# Reshaping a minibinder against TerB, side chain by side chain

The surface this binder covers is mostly helical, with a short stretch of loop and a mix of greasy and charged side chains. It belongs to the tellurite resistance protein TerB from Methyloligella, and the sequence here may be just one domain.

Target sequence: MRSTEIEMTDTAFTLGSEWILKTMVAMAKADGDLDRDEVDLIQRLYRDHAKEDVETDEIERIAEDDIRSDFYASLAQAGKRLDEHSKEEIVRCAYLVLLADGEIAGAERKTLQEIAAALKIPEIHFGAILEDLSIWMAAQRAAGKAAI

Starting binder: PKTLNDYYFEFFEFVARGGPEDEEAFLKNLPFFRRMERALEERLKTVKDPEDRRYLERFLRLLRALRRRR

Predicted starting complex, target first:
């Protein structure tokens, strides 16, 4: 059921897609500058969820804006208008970006925790989101597929 | 102090990277699994939402089973 909810709600889908992109960029920037592999991953994940392409120039512009300290306040305001599925998708995409670069740095872990807090995702619900994605990744690996 | 979110990160990163199938990594993490188990037990004492309680109980059972399978 939840696999289709974002696609069925136009307003939540548009706002959700915007914040999926912004949070992936914030995650990729958490401990350094964006590299090409991270930009490519963000573009792939965004297309998978939003069914639209995003250009490198837009990702770089967002990365410059994310240096500002008001990112989490803006996310929290958006969270008041986002549905549960959109919030979960934001966290899932951010976590995929986190896992993609091999080793998880403390800054990236803290960034994802702050994103979940800004969205007011309860601690136990956050654990369930990570569990579901981790099980999916393990299943892809067992089937010989690239997860990301 | 380490929160449940900290435990979730460390545990699910381990799972996502194939850790349960890596015997050496699994054995190195047994002390962590025991600490996580205790943290979940402590949280069960204070959780009020019945759905949250069911999730924590299921997760605790999975963690205990993981330790015994290895």
């Amino acid at each position: 059921m939840r696999s289709t909810e974002i696609e069925m709600t136009d307003t939540a889908f548009t706002l959700g897609s915007e914040w999926i992109l912004k949070t992936m960029v914030a995650m990729a920037k958490a401990d350094g500058d964006l590299d090409r592999d991270e930009v490519d991953l963000i573009q792939r994940l965004y297309r998978d969820h939003a069914k639209e392409d995003v250009e490198t120039d837009e990702i770089e512009r967002i990365a410059e804006d994310d240096i500002r300290s008001d990112f989490y306040a803006s996310l929290a305001q958006a969270g008041k208008r986002l549905d549960e599925h959109s919030k979960e998708e934001i966290v899932r995409c951010a976590y995929l970006v986190l896992l993609a670069d091999g080793e998880i740095a403390g800054a990236e872990r803290k960034t994802l925790q702050e994103i979940a807090a800004a969205l007011k995702i309860p601690e136990i619900h956050f654990g369930a989101i990570l569990e579901d994605l981790s099980i999916w990744m393990a299943a892809q690996r067992a089937a010989g597929k690239a997860a990301i | 102090p380490k929160t449940l979110n900290d435990y979730y990160f460390e545990f699910f990163e381990f799972v996502a990277r194939g850790g349960p199938e890596d015997e050496e990594a699994f054995l190195k993490n047994l002390p962590f699994f025991r600490r996580m188990e205790r943290a979940l037990e402590e949280r069960l004492k204070t959780v009020k939402d019945p759905e949250d309680r069911r999730y924590l109980e299921r997760f605790l059972r999975l963690l205990r089973a993981l330790r015994r399978r290895r």

Every structure and binding outcome below is a prediction from a computed model, not a measurement.

The binder has 70 residues, so any higher residue number belongs to the target. Its first helix lies across the target's Tyr95, Leu99, Phe126 and Leu130, while its third meets Ile124, Ala128 and Glu131. Each round is compared with the parent sequence, the best design up to that point.

## Round 1: Leu62 to Thr

If we introduce Leu62 to Thr, should we expect the binder to improve?

Prediction: Yes, a large improvement is expected.

On the binder's third helix, Leu62 only grazes the target's Glu131, whereas threonine hydrogen-bonds to it. Nearby, binder Arg58 gains a salt bridge with Asp132 and a hydrogen bond to the Ala128 backbone, and Tyr55 gains packing against His125. A small polar side chain probably suits this acidic patch better than a greasy one. Thr62 joins the parent sequence.

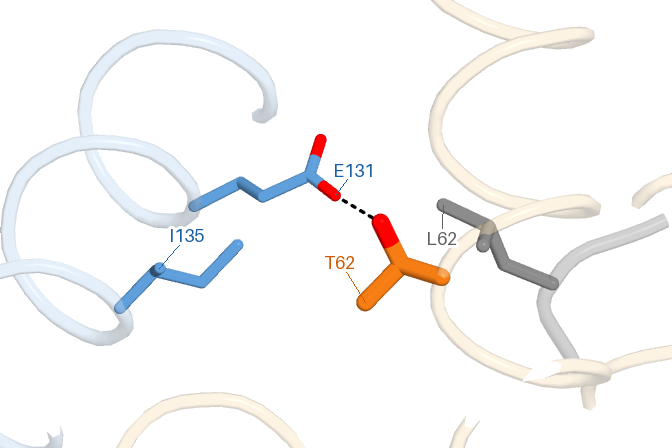
Leu62 to Thr near Glu131 and Ile135, with the old side chain in gray, the new one in orange and target residues in blue. Each close-up shows one of several predicted models, with close polar atoms joined by dashes; the text goes by what most predictions agree on, which may be fewer bonds.

## Round 2: Tyr55 to Phe

Does Tyr55 to Phe compromise binding?

Prediction: Yes, binding is compromised.

Tyr55, also on the third helix, rests against the target's Ile124, His125 and Ala128. Phenylalanine, which lacks the hydroxyl, keeps Ile124 and Ala128 but loses His125 in this model. The hydroxyl seems useful, though its role is unclear. Tyr55 stays.

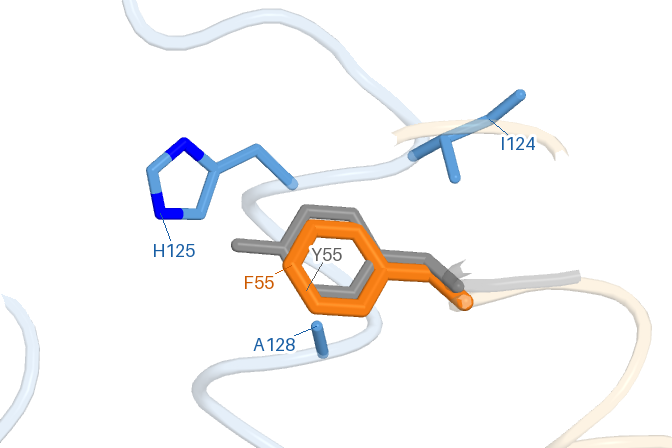
Tyr55 to Phe beside the target's Ile124, His125 and Ala128.

## Round 3: Glu10 to Asp

Would Glu10 to Asp be a step backward?

Prediction: No, more like standing still.

In the current parent, Glu10 on the first helix has no lasting target contact. The shorter aspartate forms a salt bridge with Arg109, but to no net benefit, perhaps because water competes for such charge pairs. Glu10 is retained.

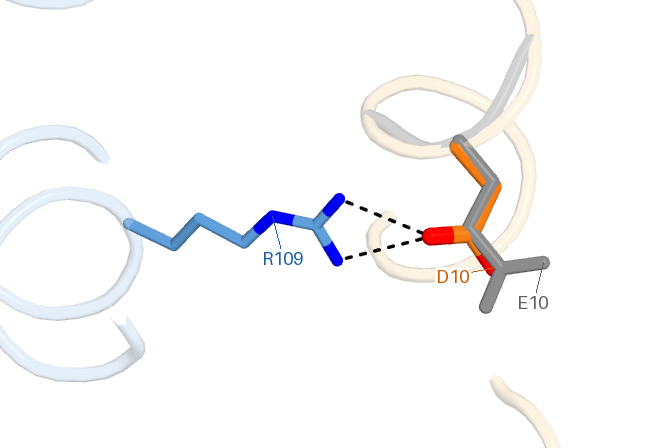
Glu10 to Asp with the target's Arg109.

## Round 4: Thr62 to Ile

Is the Thr62 to Ile variant better, worse or the same as its parent?

Prediction: Much worse.

Isoleucine branches like threonine but has no hydroxyl to offer the target's Glu131. The variant cannot be placed reliably on the target, so its contacts are unknown. The result fits a preference for a hydrogen-bond donor here, and Thr62 remains.

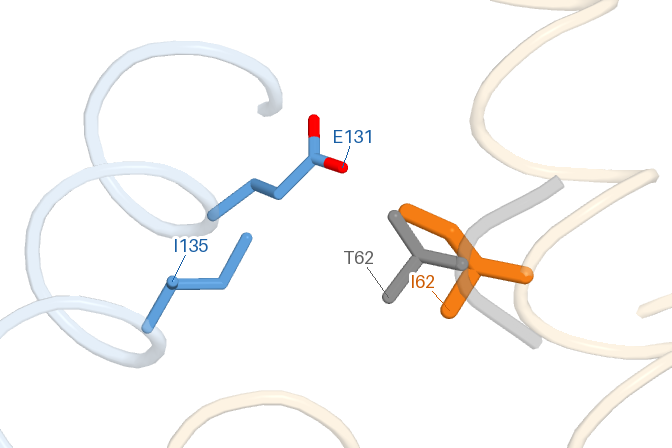
Thr62 to Ile near the target's Glu131 and Ile135.

## Round 5: Val15 to Gln and Arg58 to Lys

Is binding enhanced by Val15 to Gln together with Arg58 to Lys?

Prediction: No, it is greatly diminished.

On the first helix, Val15 packs against the target's Ser134, while glutamine finds no steady partner. On the third, Arg58 engages Glu131, Asp132 and the Ala128 backbone, while lysine just brushes Glu131. Lysine keeps the charge but lacks arginine's broad hydrogen-bonding head. Either substitution could be responsible, and neither is kept.

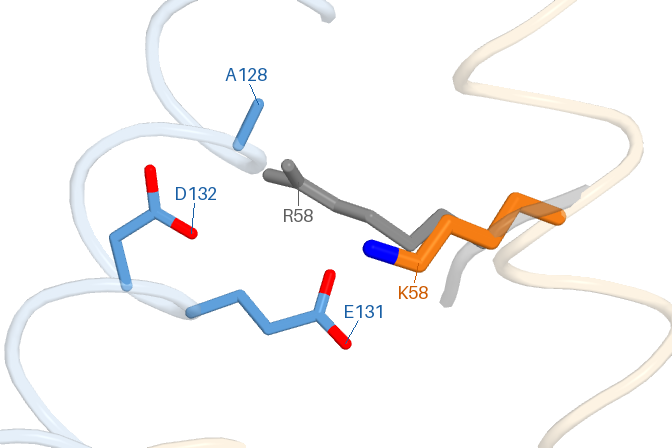
Arg58 to Lys with the target's Ala128, Glu131 and Asp132.

## Round 6: Tyr55 to Phe and Thr62 to Val

Should we expect an improvement from combining Tyr55 to Phe with Thr62 to Val?

Prediction: No, expect a steep decline.

Phe55 trades the target's His125 for Gly127. Valine, nearly threonine's shape, loses the hydrogen bond to Glu131, and binder Arg58 lets go of the Ala128 backbone. Phe55 alone costs less in round 2, which suggests that removing the Thr62 hydroxyl adds to the damage. The parent stands.

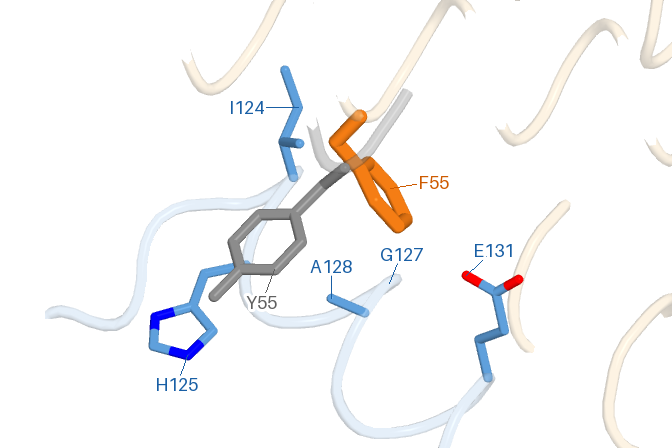
Tyr55 to Phe among the target's Ile124, His125, Gly127, Ala128 and Glu131.

## Round 7: Asp52 to Met

Is binding compromised by Asp52 to Met?

Prediction: Yes, severely.

Both side chains touch the target's Ile124 from the third helix, and methionine might seem its more natural partner. Yet binder Leu56 loses Ile124 and Tyr55 loses His125. The longer side chain may unsettle its neighbors' packing. Asp52 stays.

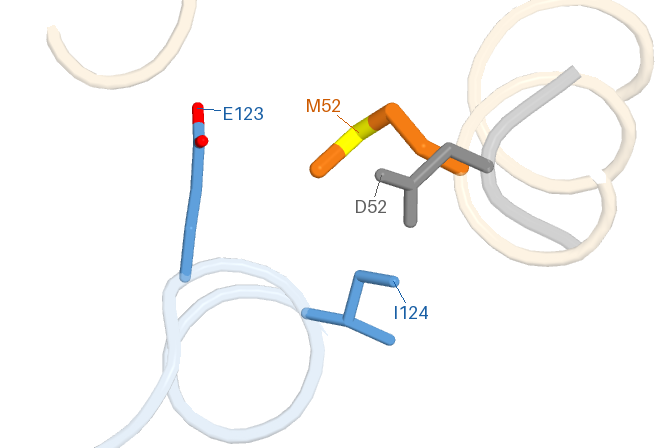
Asp52 to Met near the target's Glu123 and Ile124, with the old binder laid onto the new pose.

## Round 8: Ala16 to Gly

Would Ala16 to Gly set the binder back?

Prediction: Yes, binding worsens sharply.

Ala16, on the first helix, nestles against the target's Leu99, Ser134 and Met137. Glycine gives up that packing and makes only a backbone hydrogen bond to Arg141. Removing the methyl probably leaves a gap and may also loosen the helix. Ala16 is retained.

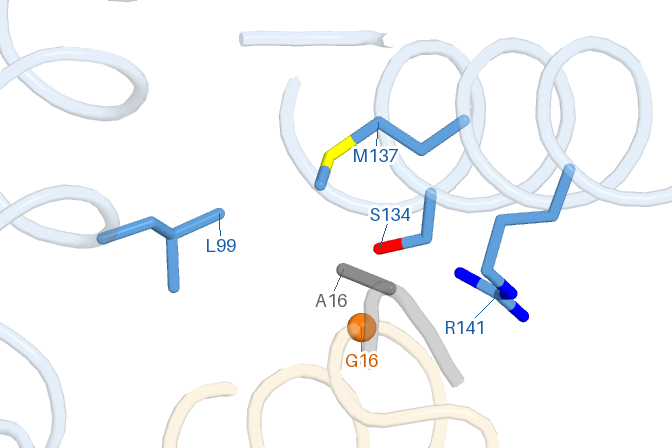
Ala16 to Gly with the target's Leu99, Ser134, Met137 and Arg141.

## Round 9: Arg43 to Ala and Phe59 to Tyr

With Arg43 to Ala and Phe59 to Tyr, is binding better, worse or the same?

Prediction: Worse.

Arg43, on the second helix, skims the target's Glu123 and Ile124, and alanine loses even that. On the third helix, Tyr59 keeps phenylalanine's packing against Gly127, Ala128 and Glu131 and adds hydrogen bonds to the Ile124 and Ala128 backbones. Meanwhile, binder Leu4 and Asn5 lose packing, which may outweigh those gains. The two substitutions cannot be judged separately, and both are dropped.

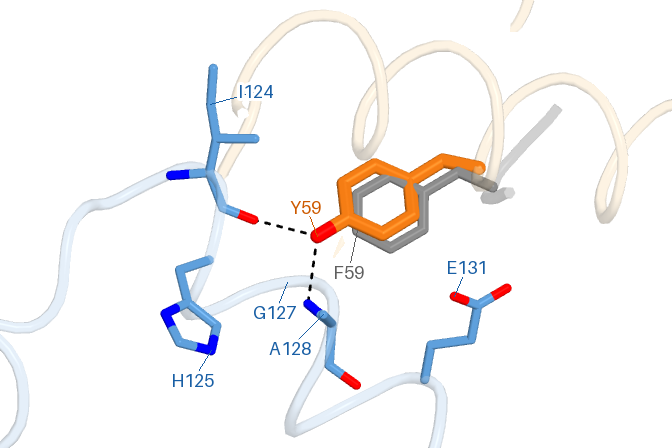
Phe59 to Tyr among the target's Ile124, His125, Gly127, Ala128 and Glu131.

## Round 10: Glu13 to Gly and Arg17 to His

Is binding enhanced by Glu13 to Gly plus Arg17 to His?

Prediction: Yes, it is enhanced.

Both sit on the first helix. Glu13 packs against the target's Leu99 and Ile104 and pairs with Arg109. Glycine only skims Tyr95 and Ser134, and binder Glu10 takes over the salt bridge. His17 keeps arginine's hydrogen bond to the Leu99 backbone, loses the one to Asp101 and packs against Gly102. Smaller residues may fit this loop-side surface better, though neither can claim the credit alone. Both enter the parent sequence.

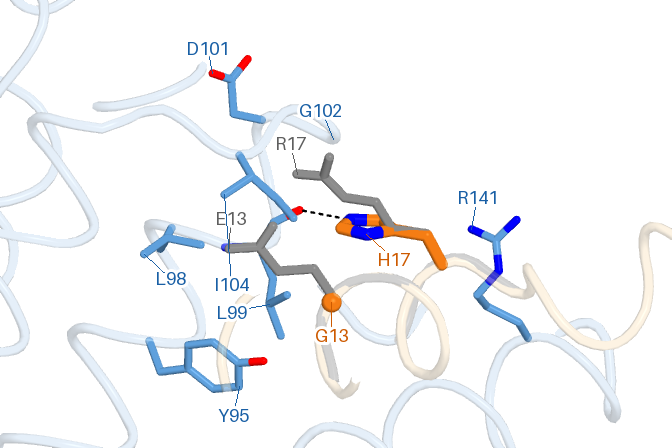
Arg17 to His and Glu13 to Gly near the target's Tyr95, Leu99, Asp101, Gly102 and Ile104.

## Round 11: Leu4 to Arg

If we introduce Leu4 to Arg, should we expect an improvement?

Prediction: No, expect a large decline.

Leu4, early in the first helix, leans on the target's Glu123. Arginine looks like a good charge match, but the variant yields no trustworthy pose, leaving the cause uncertain. Nonpolar packing may matter more here than charge. Leu4 stays.

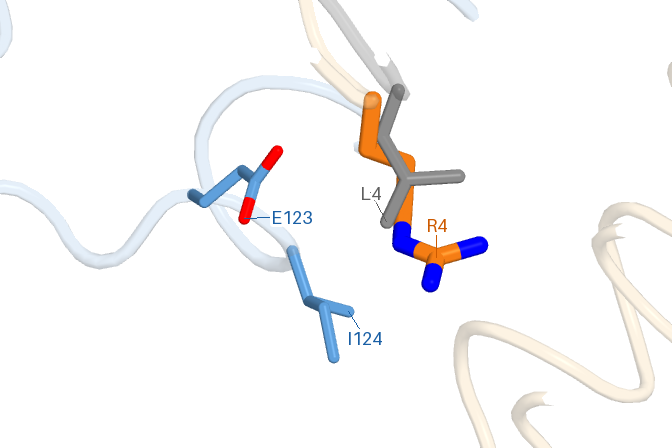
Leu4 to Arg beside the target's Glu123 and Ile124.

## Round 12: Glu10 to Asn and Arg58 to Trp

Do Glu10 to Asn and Arg58 to Trp compromise binding?

Prediction: Yes, heavily.

These substitutions remove the charges that pair Glu10 with the target's Arg109, and Arg58 with Glu131 and Asp132. Tryptophan also brings a bulky ring to an acidic patch. With no dependable model of the complex, we cannot divide the blame. Both are discarded.

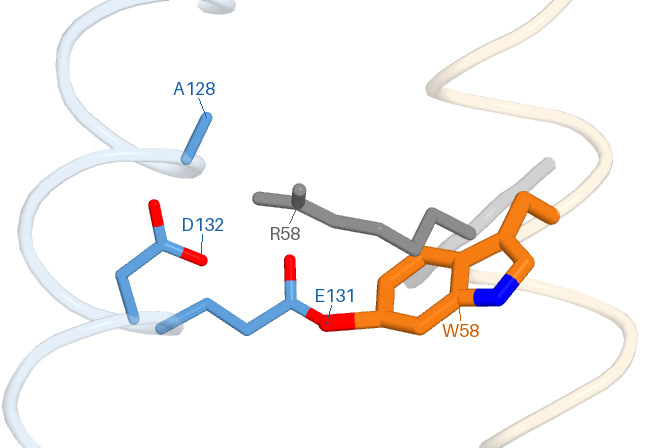
Arg58 to Trp near the target's Ala128, Glu131 and Asp132.

## Round 13: Phe9 to Asn and Glu10 to Ser

Would Phe9 to Asn with Glu10 to Ser be a step backward?

Prediction: Yes, a long step backward.

From the first helix, Phe9 fills a largely hydrophobic site formed by the target's Tyr95, Arg109, Leu112, Gln113, Phe126 and Leu130. Asparagine reaches only Arg109, touching it and hydrogen-bonding to its backbone. Ser10 reduces a salt bridge with Arg109 to a glancing contact. Losing the ring is a plausible cause, but it is not tested alone. The parent is unchanged.

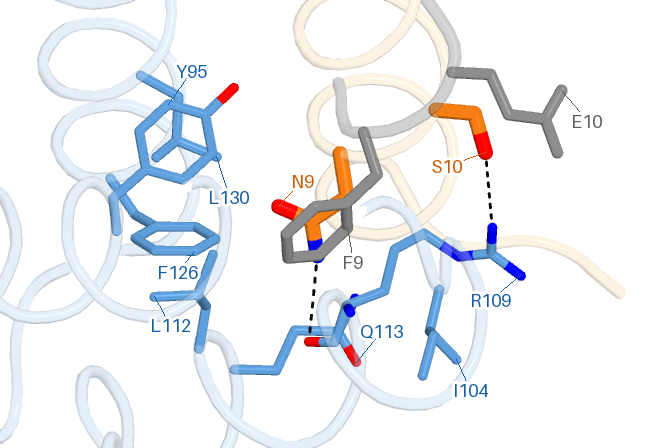
Phe9 to Asn and Glu10 to Ser near the target's Tyr95, Arg109, Leu112, Gln113, Phe126 and Leu130.

## Round 14: Asn5 to Thr

Is Asn5 to Thr better, worse or the same for binding?

Prediction: Better.

Threonine preserves asparagine's packing against the target's Gln113 and Phe126 and adds hydrogen bonds to Glu123 through both side chain and backbone. Binder Leu4 shifts from Glu123 to Ile124. Although a little packing is lost elsewhere, the new bonds probably help secure the start of the first helix. Thr5 is carried forward.

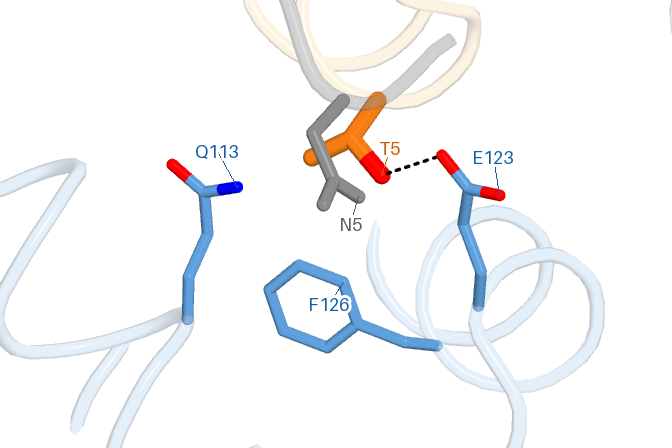
Asn5 to Thr with the target's Gln113, Glu123 and Phe126.

## Round 15: Tyr8 to Met and Pro20 to Ala

Is binding enhanced by Tyr8 to Met alongside Pro20 to Ala?

Prediction: No, it is essentially unaltered.

On the first helix, methionine covers the target's Gly127 as tyrosine does, so a ring may be unnecessary. Position 20 lies in a binder loop, where neither residue holds a target contact. The parent keeps Tyr8 and Pro20.

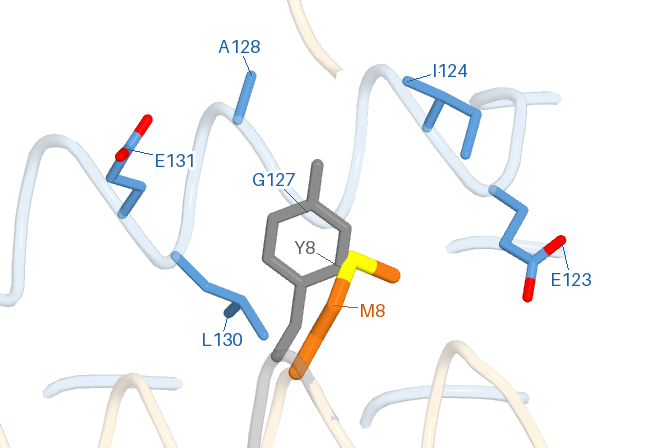
Tyr8 to Met near the target's Gly127 and its neighbors.

## Round 16: Tyr55 to Phe

Should we expect Tyr55 to Phe to improve the current parent?

Prediction: No, expect a decline.

This time phenylalanine keeps tyrosine's packing against the target's Ile124, His125 and Ala128. Losing His125, as in round 2, therefore cannot be the general explanation. The contacts do not reveal why the hydroxyl is favored, but Tyr55 stays.

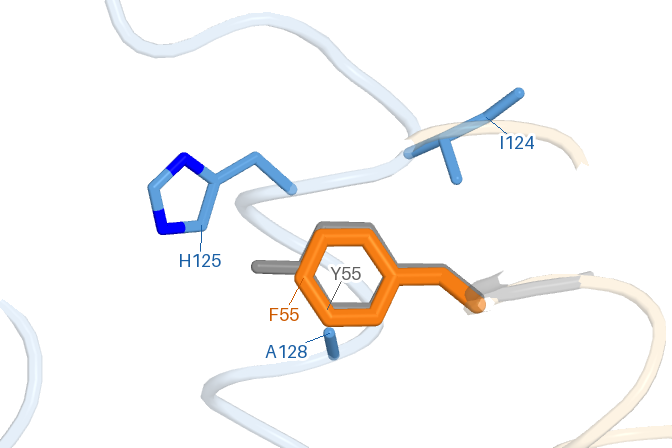
Tyr55 to Phe with the target's Ile124, His125 and Ala128.

## Round 17: His17 to Ser

Does His17 to Ser compromise binding?

Prediction: Yes, binding weakens.

His17 hydrogen-bonds to the backbone of the target's Leu99 and packs against Leu99 and Gly102. Serine manages only a faint touch on Arg141. It is probably too short to reach the backbone that both histidine and arginine engage. His17 is retained.

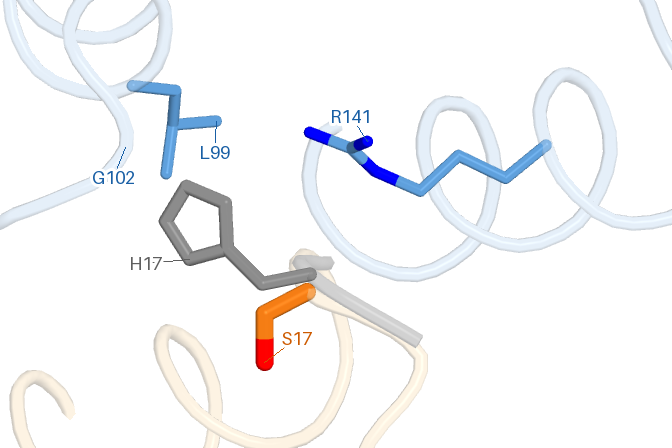
His17 to Ser near the target's Leu99, Gly102 and Arg141.

## Round 18: Glu10 to Asp and Ala16 to Leu

Would Glu10 to Asp with Ala16 to Leu be a step backward?

Prediction: Yes, binding worsens.

Asp10 keeps the salt bridge with the target's Arg109. Leu16 retains alanine's contacts and adds Ala138, but hydrogen bonds from binder Phe12 to Ser134 and from His17 to Leu99 disappear, with His17 turning to the Gly102 backbone. Since Asp10 is neutral on an earlier parent, crowding by leucine is the likelier, though unproven, cause. Neither is adopted.

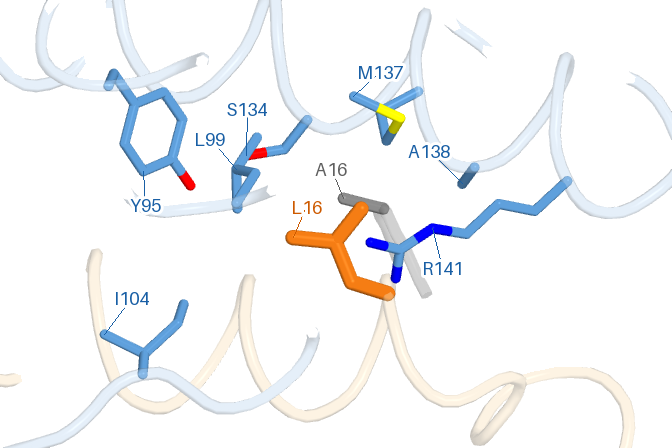
Ala16 to Leu near the target's Leu99, Ser134, Met137, Ala138 and Arg141.

## What TerB wants from a binder

The best design comes from round 14 and carries Asn5 to Thr, Glu13 to Gly, Arg17 to His and Leu62 to Thr. It is predicted to bind far better than the starting binder, with a confidently modeled interface.

Final sequence: PKTLTDYYFEFFGFVAHGGPEDEEAFLKNLPFFRRMERALEERLKTVKDPEDRRYLERFLRTLRALRRRR

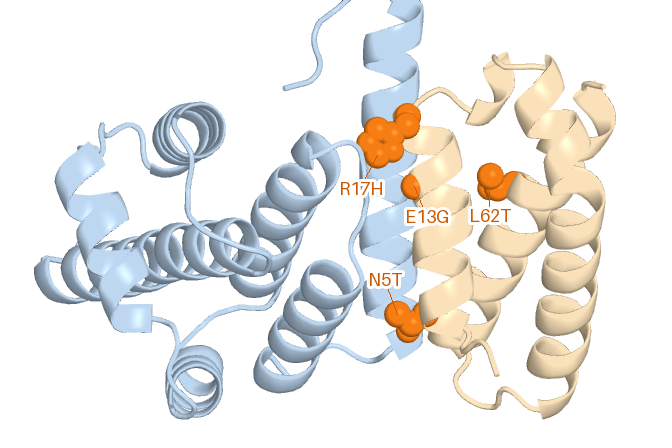
The final complex, with the target in pale blue, the binder in pale orange and side chains that differ from the start as orange spheres.

Along the binder's first helix, the predictions favor leucine at position 4, threonine at 5 to hydrogen-bond with the target's Glu123, and an aromatic ring at 9 in the site around Phe126. Position 10 accepts either acidic residue opposite Arg109. Alanine is the preferred size at 16, and histidine at 17, introduced with Gly13, reaches the Leu99 backbone.

Along the third helix, they favor Asp52 and Tyr55 against the target's Ile124, arginine at 58 to bridge Glu131 and Asp132, and threonine at 62 to hydrogen-bond with Glu131.

They argue against greasy side chains at 52 or 62, arginine at 4, phenylalanine at 55, glycine at 16 and serine at 17. Replacing Phe9 or Arg58, or enlarging Ala16, also looks risky, although that evidence comes from paired substitutions.